The target was a cohesin domain-containing protein from Burkholderiales.

Target sequence: MPAAAPAPMPVAAPAAAVAAGGAASVAAAPRKLPLGVQGVAPAGVTVRVKGIELGGDATVLDVSISFANRITNSTMLALADTFLEDEGGARLHIKRPADNRDITIREGDTLDGQLVFLGSVAPTARKLRLVFNDGNEGDNIVAPGLVMELPLS

Starting minibinder sequence: SVDEIKKRVIESLKFIVLELHDKPEPIIQAALFKVRMEIDNARARGEIGEKDYRFLLKQLENYRKLAEKLRRQSQ

All structures and binding effects described here were predicted by computation, not measured.

## Candidate 1

Binder Gln73, in helix 3, was changed to Arg; it had hydrogen-bonded to target Asp81. Basically, the substitution moved predicted binding nowhere, and the starting design remained the template, the best design so far. Arg73 formed a salt bridge with target Asp102 and a hydrogen bond to the Leu79 backbone, but nearby target Arg96 may have offset these gains through repulsion.

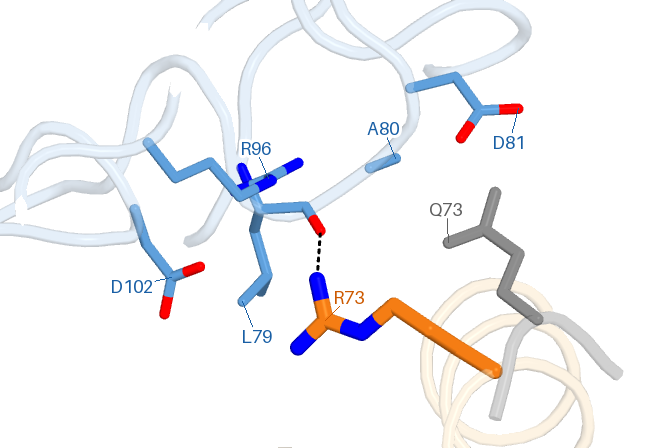
Gln73 to Arg near target Leu79, Asp81, Arg96 and Asp102, with the old side chain gray, the new one orange and target residues blue. Each close-up shows one of several predicted models, with close polar atoms joined by dashes; the text counts only contacts that most of the models share.

## Candidate 2

Two helix 3 substitutions were combined: Asn62 to Gln and Leu66 to Arg. Asn62 had hydrogen-bonded to target Asp139 and touched Asn140, while Leu66 lay against target Leu79. Swapping in the pair left a far weaker predicted binder. The complex could not be placed reliably. A long, charged side chain may have suited the nonpolar Leu79 poorly, but neither change was isolated.

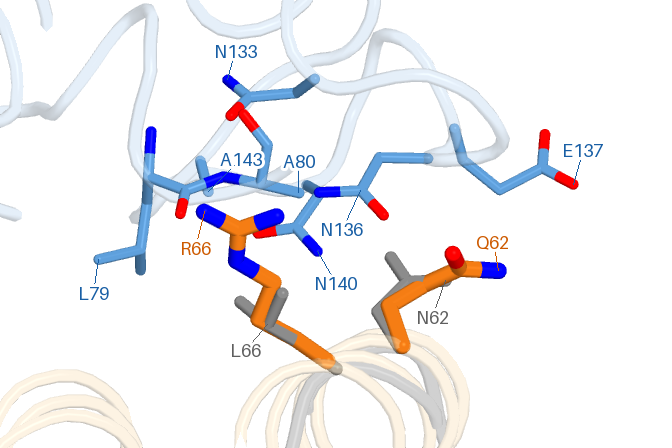
Leu66 to Arg and Asn62 to Gln, overlaid on the template's pose near target Leu79, Asn136 and Asn140.

## Candidate 3

Asn41 to Glu, at a helix 2 position without lasting target contact, accompanied Asn62 to Tyr, beside target Asp139 and Asn140. The pair was predicted to leave the binder holding the target more tightly, and this candidate became the template. Tyr62 retained a hydrogen bond to Asp139 and packed against target Glu137, Asp139 and Asn140. A broad ring with a polar tip plausibly suited this acidic loop, although a contribution from Glu41, which made no steady contact, could not be excluded.

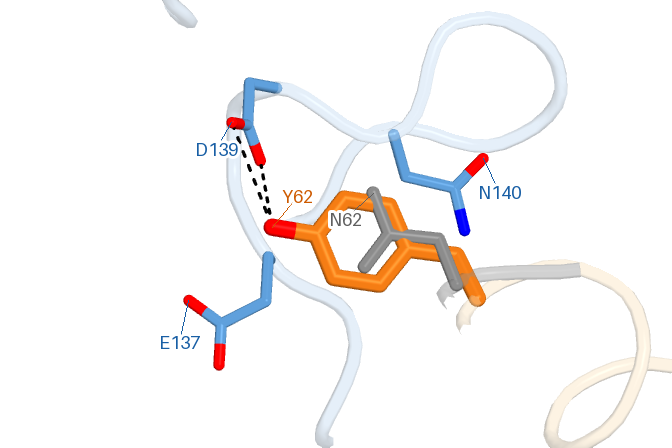
Asn62 to Tyr beside target Glu137, Asp139 and Asn140.

## Candidate 4

Gln59 to Glu was paired with Leu66 to Asp. Gln59 had hydrogen-bonded to the backbone of target Asp139 and Ile141 and packed on Ile141; Leu66 had touched target Leu79. Seemingly, the variant's predicted affinity was lower than the template's. Glu59 lost the bond to Asp139, while Asp66 still touched Leu79 and gained hydrogen bonds to target Asn136 and Asn140. Adding two negative charges near an acidic loop, one replacing a hydrophobic side chain, may have cost more than those bonds returned.

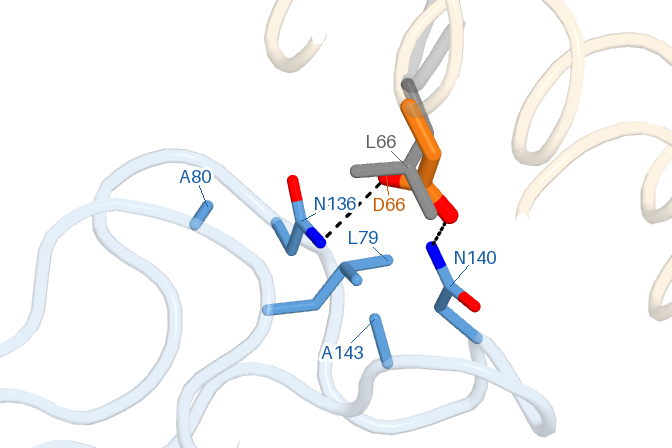
Leu66 to Asp near target Leu79, Asn136 and Asn140.

## Candidate 5

Val17, a helix 1 residue that only grazed target Leu79, was changed to Ile. This substitution pushed predicted binding upward and was carried forward. Ile17 lightly touched both Leu79 and target Val142. Binder Ile10 and Leu70 gained contacts with target Thr72 and Ala80, respectively, while binder Tyr63 lost its contact with Val142. The extra carbon may have improved the fit against this hydrophobic surface.

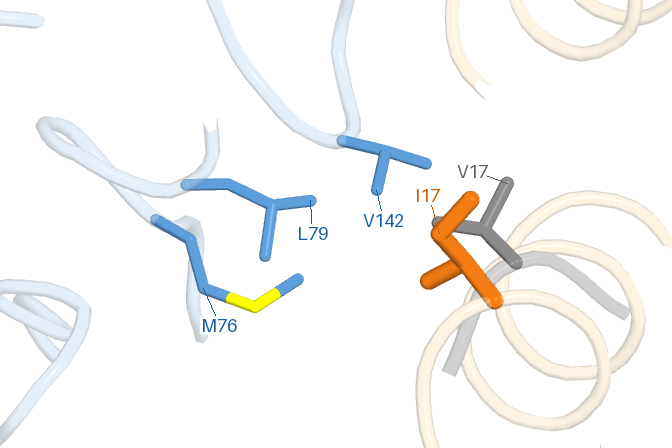
Val17 to Ile near target Met76, Leu79 and Val142.

## Candidate 6

Glu11 to Asn was combined with Lys69 to Phe. Glu11 had hydrogen-bonded to target Thr72, and Lys69 to target Asn136 and the Asp134 backbone. Swapping in both produced a much weaker binder in the prediction, with no dependable binding geometry. Phe could not donate the lysine's hydrogen bonds, a plausible cause, though the shorter Asn11 may also have mattered.

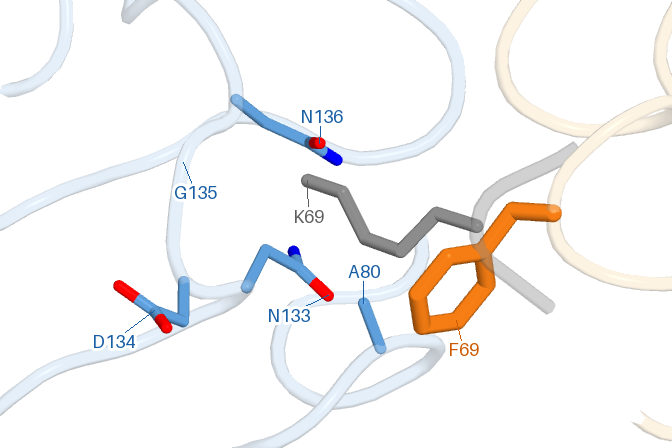
Lys69 to Phe, overlaid on the template's pose near target Asp134, Gly135 and Asn136.

## Candidate 7

His21, in a binder loop, was changed to Arg, and Tyr63, in helix 3, to Ala. Neither had steady target contact in the template. The pair was predicted to leave the binder gripping the target far more tightly, and both entered the template. Arg21 merely brushed target Leu79 and Asp102, and Ala63 made no lasting contact, so the contacts did not explain the size of the gain. Removing a bulky ring may have let the helices settle better against the target.

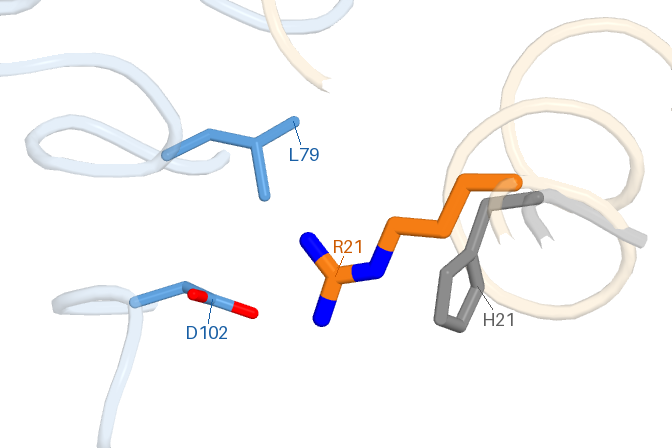
His21 to Arg near target Leu79 and Asp102.

## Candidate 8

Tyr62 to His was paired with Leu70 to Lys. Tyr62 had covered target Glu137, Asp139 and Asn140, and Leu70 had rested on target Leu79 and Ala80. The variant's computed affinity fell below the template's. His62 kept the hydrogen bond to Asp139 but no longer packed on it, and Lys70 lost Ala80. Reduced packing at either site could have been responsible, despite a new salt bridge from binder Lys58 to Glu137.

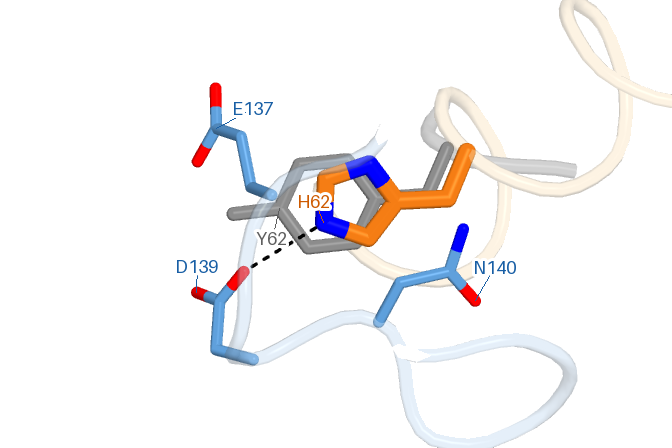
Tyr62 to His beside target Glu137, Asp139 and Asn140.

## Candidate 9

Lys6, which lay against target Ile71, became Met, and Arg21, lightly touching target Leu79 and Asp102, became Tyr. Basically, predicted binding stayed where it was, and the template stood. Met6 preserved the Ile71 contact, suggesting that the lysine's carbon chain mattered more there than its charge. Tyr21 made no steady contact.

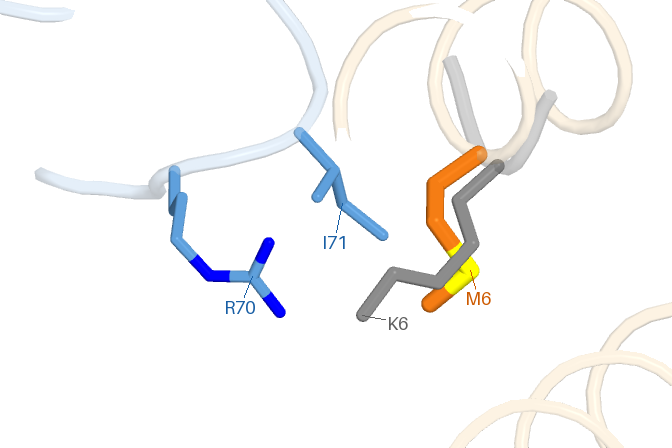
Lys6 to Met beside target Arg70 and Ile71.

## Candidate 10

Ser12, a helix 1 residue with no lasting target contact, was changed to Arg. Swapping it in left an about equally good predicted binder, and it was not retained. Arg12 also stayed clear of the target, which probably explained why its added size and charge mattered little.

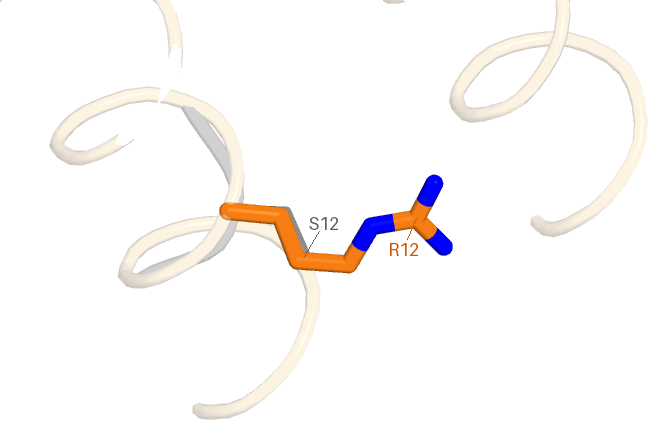
Ser12 to Arg, with no target residue close enough to be drawn.

## Candidate 11

Leu18 to Ser was combined with Gln73 to Leu. Leu18 had packed on target Met76, while Gln73 had rested against target Asp81 and hydrogen-bonded to its side chain and backbone. The pair was predicted to leave binding about as tight as before, so the template was kept. Ser18 still touched Met76, but Leu73 only grazed Asp81. Neither a large side chain at 18 nor the hydrogen bonds at 73 appeared essential.

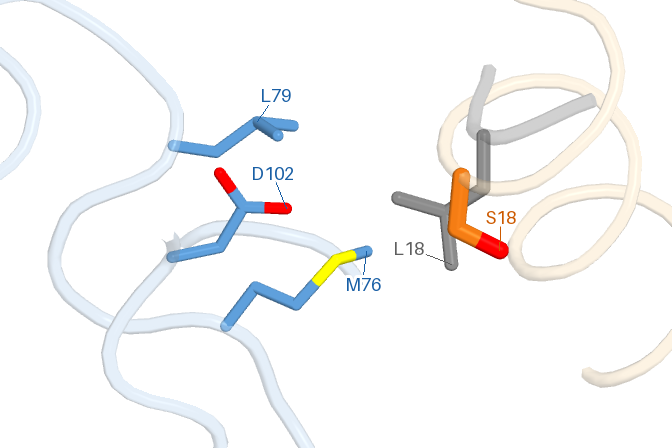
Leu18 to Ser near target Met76, Leu79 and Asp102.

## Candidate 12

Phe55, which packed from helix 3 onto target Ile71 and Ile141, was changed to Tyr. Seemingly, the variant's modelled affinity matched the template's, and it was set aside. Tyr55 kept the Ile71 contact but lost Ile141. The ring probably supplied the useful packing, and the hydroxyl found no target partner.

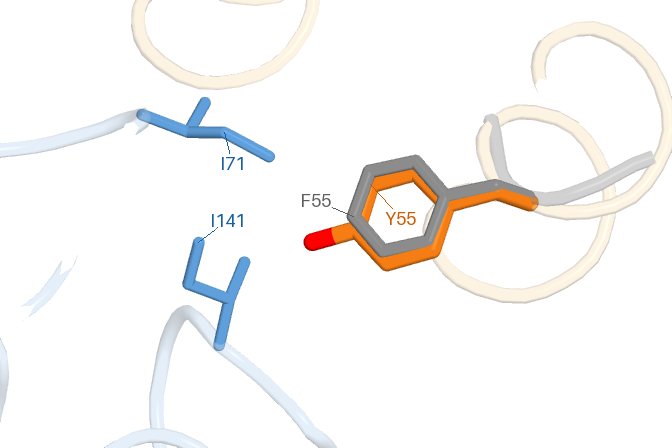
Phe55 to Tyr beside target Ile71 and Ile141.

## Candidate 13

Arg21 to Asn was paired with Gln59 to Glu. Arg21 had brushed target Leu79 and Asp102, and Gln59 had bonded to the backbone of target Asp139 and Ile141. The pair moved predicted binding neither up nor down, leaving the template unchanged. Asn21 had no steady contact, while Glu59 kept the Ile141 hydrogen bond and packed on target Asn140 and Ile141. One backbone bond apparently sufficed, making Asp66 the likelier source of the decline in candidate 4, although the templates differed.

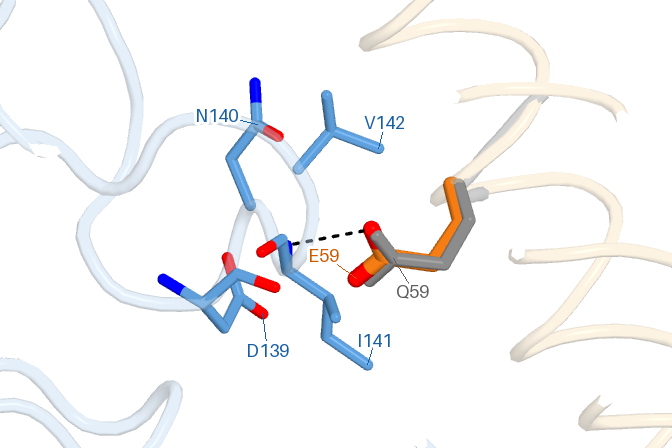
Gln59 to Glu beside target Asp139, Asn140 and Ile141.

## Candidate 14

Arg21, at the fringe of target Leu79 and Asp102, became Tyr, and Gln59, bonded to the target backbone at Asp139 and Ile141, became Leu. Swapping in the two gave a far weaker predicted binder, for which no reliable complex emerged. Since Tyr21 had been tolerated in candidate 9, suspicion fell on Leu59. Unlike Gln or Glu, its side chain could form no hydrogen bond and might have buried the target's backbone groups without a partner.

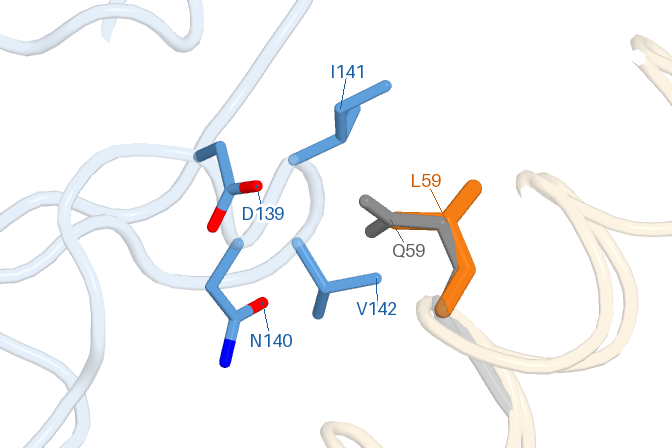
Gln59 to Leu, overlaid on the template's pose near target Asp139, Asn140 and Ile141.

## Candidate 15

Ile10 to His was combined with Tyr62 to Met. Ile10 had packed on target Ile71, Thr72 and Ile141, and Tyr62 had hydrogen-bonded to target Asp139 while covering its loop. The pair was predicted to leave the binder attached much less tightly. His10 lost Ile71, and Met62 kept the packing but not the hydrogen bond. Binder Glu11 and Lys14 also lost their bonds to target Thr72, and Lys14 traded the Ser74 backbone for target Asn73. A polar ring at 10 may have dislodged helix 1, but its effect could not be separated from that of Met62.

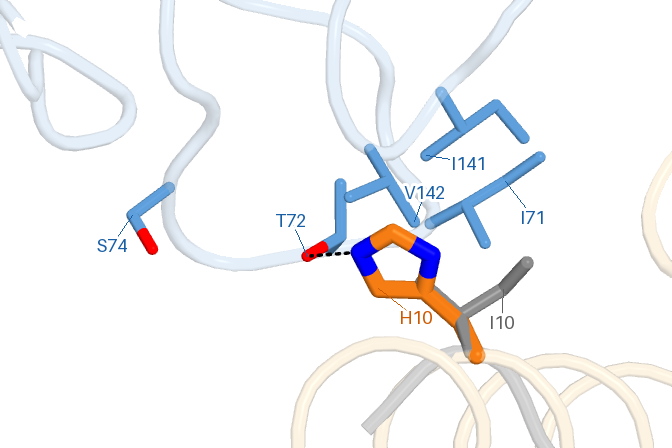
Ile10 to His near target Ile71, Thr72 and Ile141.

## Candidate 16

Asp3, which had no steady target contact, was changed to Glu, and Glu11, hydrogen-bonded to target Thr72, to Arg. The variant's predicted affinity was about the same as the template's, and it was not adopted. Glu3 just reached target Arg70, while Arg11 made no lasting contact. The bond from position 11 thus seemed dispensable, pointing toward Phe69 as the main problem in candidate 6.

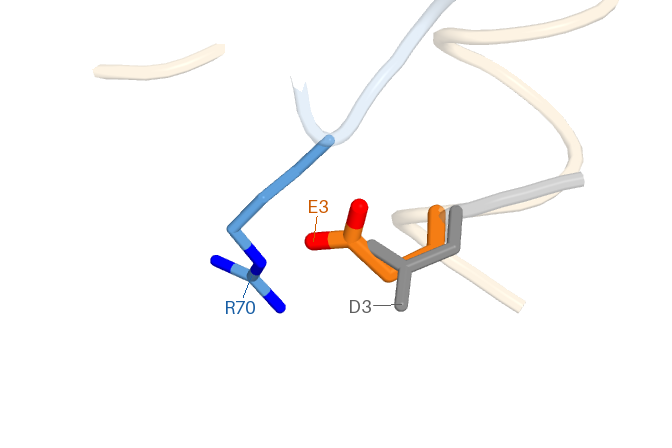
Asp3 to Glu near target Arg70.

## Candidate 17

Leu18, resting on target Met76, became Ile, and Arg21, grazing target Leu79 and Asp102, became Ser. Basically, the substitutions left computed binding level, and the template stayed. Ile18 maintained the Met76 contact, as might be expected of a similar hydrophobic residue. Ser21 had no steady contact, again suggesting that the arginine contributed little.

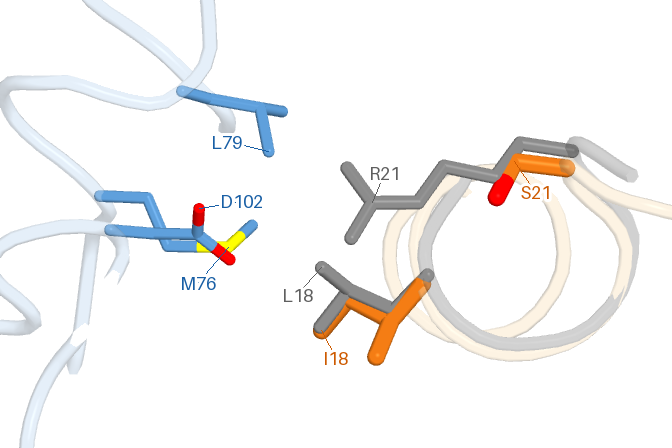
Leu18 to Ile and Arg21 to Ser near target Met76, Leu79 and Asp102.

## Candidate 18

Lys58 to Asp was paired with Leu70 to Trp. Lys58 had formed a salt bridge with target Asp139, and Leu70 had packed on target Leu79 and Ala80. Swapping in the pair left a weaker predicted binder. Asp58 lost contact with the target, and Trp70 touched only Leu79. Binder Lys69 and Gln73 also lost hydrogen bonds to target Asn136 and Asp81, respectively. Reversing the charge beside an acidic loop, crowding helix 3 with a large ring, or both could have accounted for the decline.

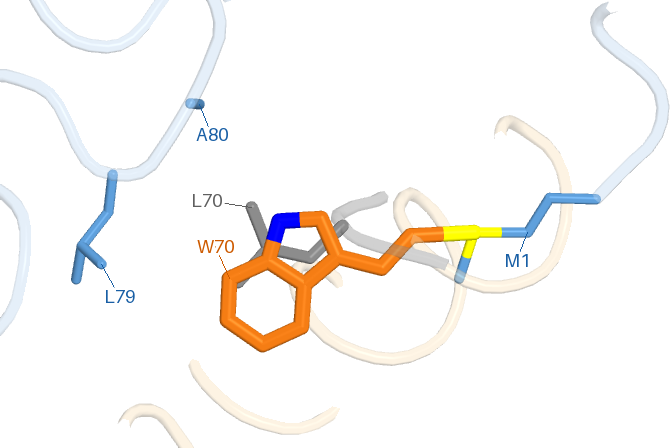
Leu70 to Trp near target Leu79 and Ala80.

## Candidate 19

Arg21, in light contact with target Leu79 and Asp102, was changed to Tyr on its own. The substitution was predicted to leave the binder holding the target about as tightly, and the template was retained. Tyr21 made no steady contact. Its tolerance in isolation supported Leu59 as the cause of the loss in candidate 14, and suggested that the gain in candidate 7 did not require an arginine at 21.

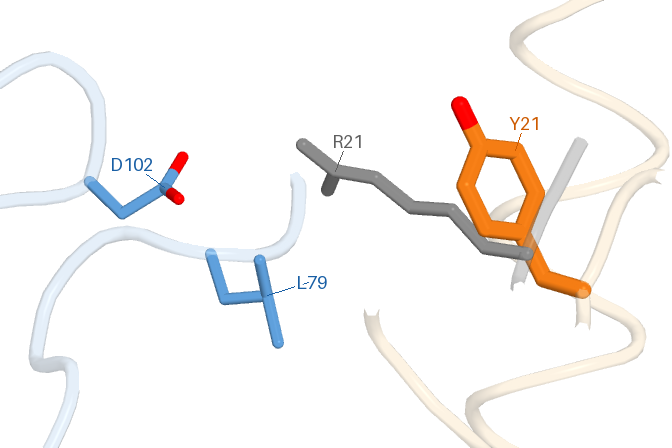
Arg21 to Tyr near target Leu79 and Asp102.

## Final design

The best design was candidate 7, predicted to bind far better than the starting design and modelled with a confident interface. It carried Val17 to Ile, His21 to Arg, Asn41 to Glu, Asn62 to Tyr and Tyr63 to Ala.

Final sequence: SVDEIKKRVIESLKFIILELRDKPEPIIQAALFKVRMEIDEARARGEIGEKDYRFLLKQLEYARKLAEKLRRQSQ

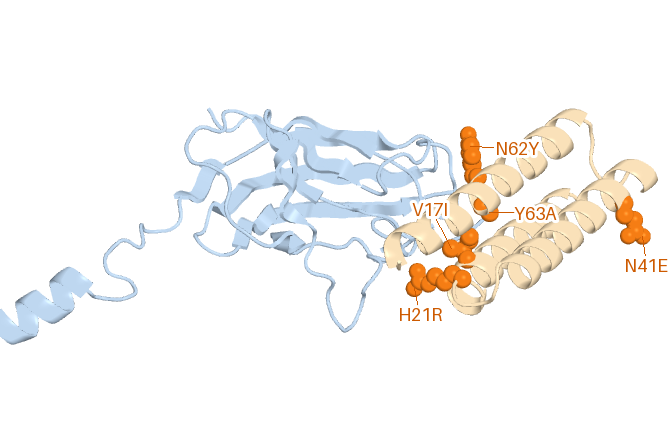
The whole final complex, with the target pale blue, the binder pale orange and the side chains that differ from the start as orange spheres.

The predictions favored a binder whose helices 1 and 3 laid nonpolar side chains on the target's hydrophobic loop residues: Ile10 and an aromatic ring at 55 against target Ile71 and Ile141, and Ile17, Leu66 and Leu70 around target Leu79. Along the target's acidic loop, they favored Lys58 for a salt bridge, Gln or Glu at 59 for backbone hydrogen bonding, Tyr62 for both packing and a hydrogen bond, and Lys69 as a donor. Binder Lys14, never substituted, bonded to target Thr72 and Ser74. A small residue at 63 accompanied the largest gain, while binder positions 3, 6, 11, 12, 18, 21 and 73 tolerated change.

The predictions disfavored designs with a nonpolar residue at 59 or 69, a charge at 66, Lys or Trp at 70, Asp at 58, His at 10, or Gln, His or Met at 62. Each of these was tested alongside a second substitution, so individual blame remained an inference, best supported for Leu59.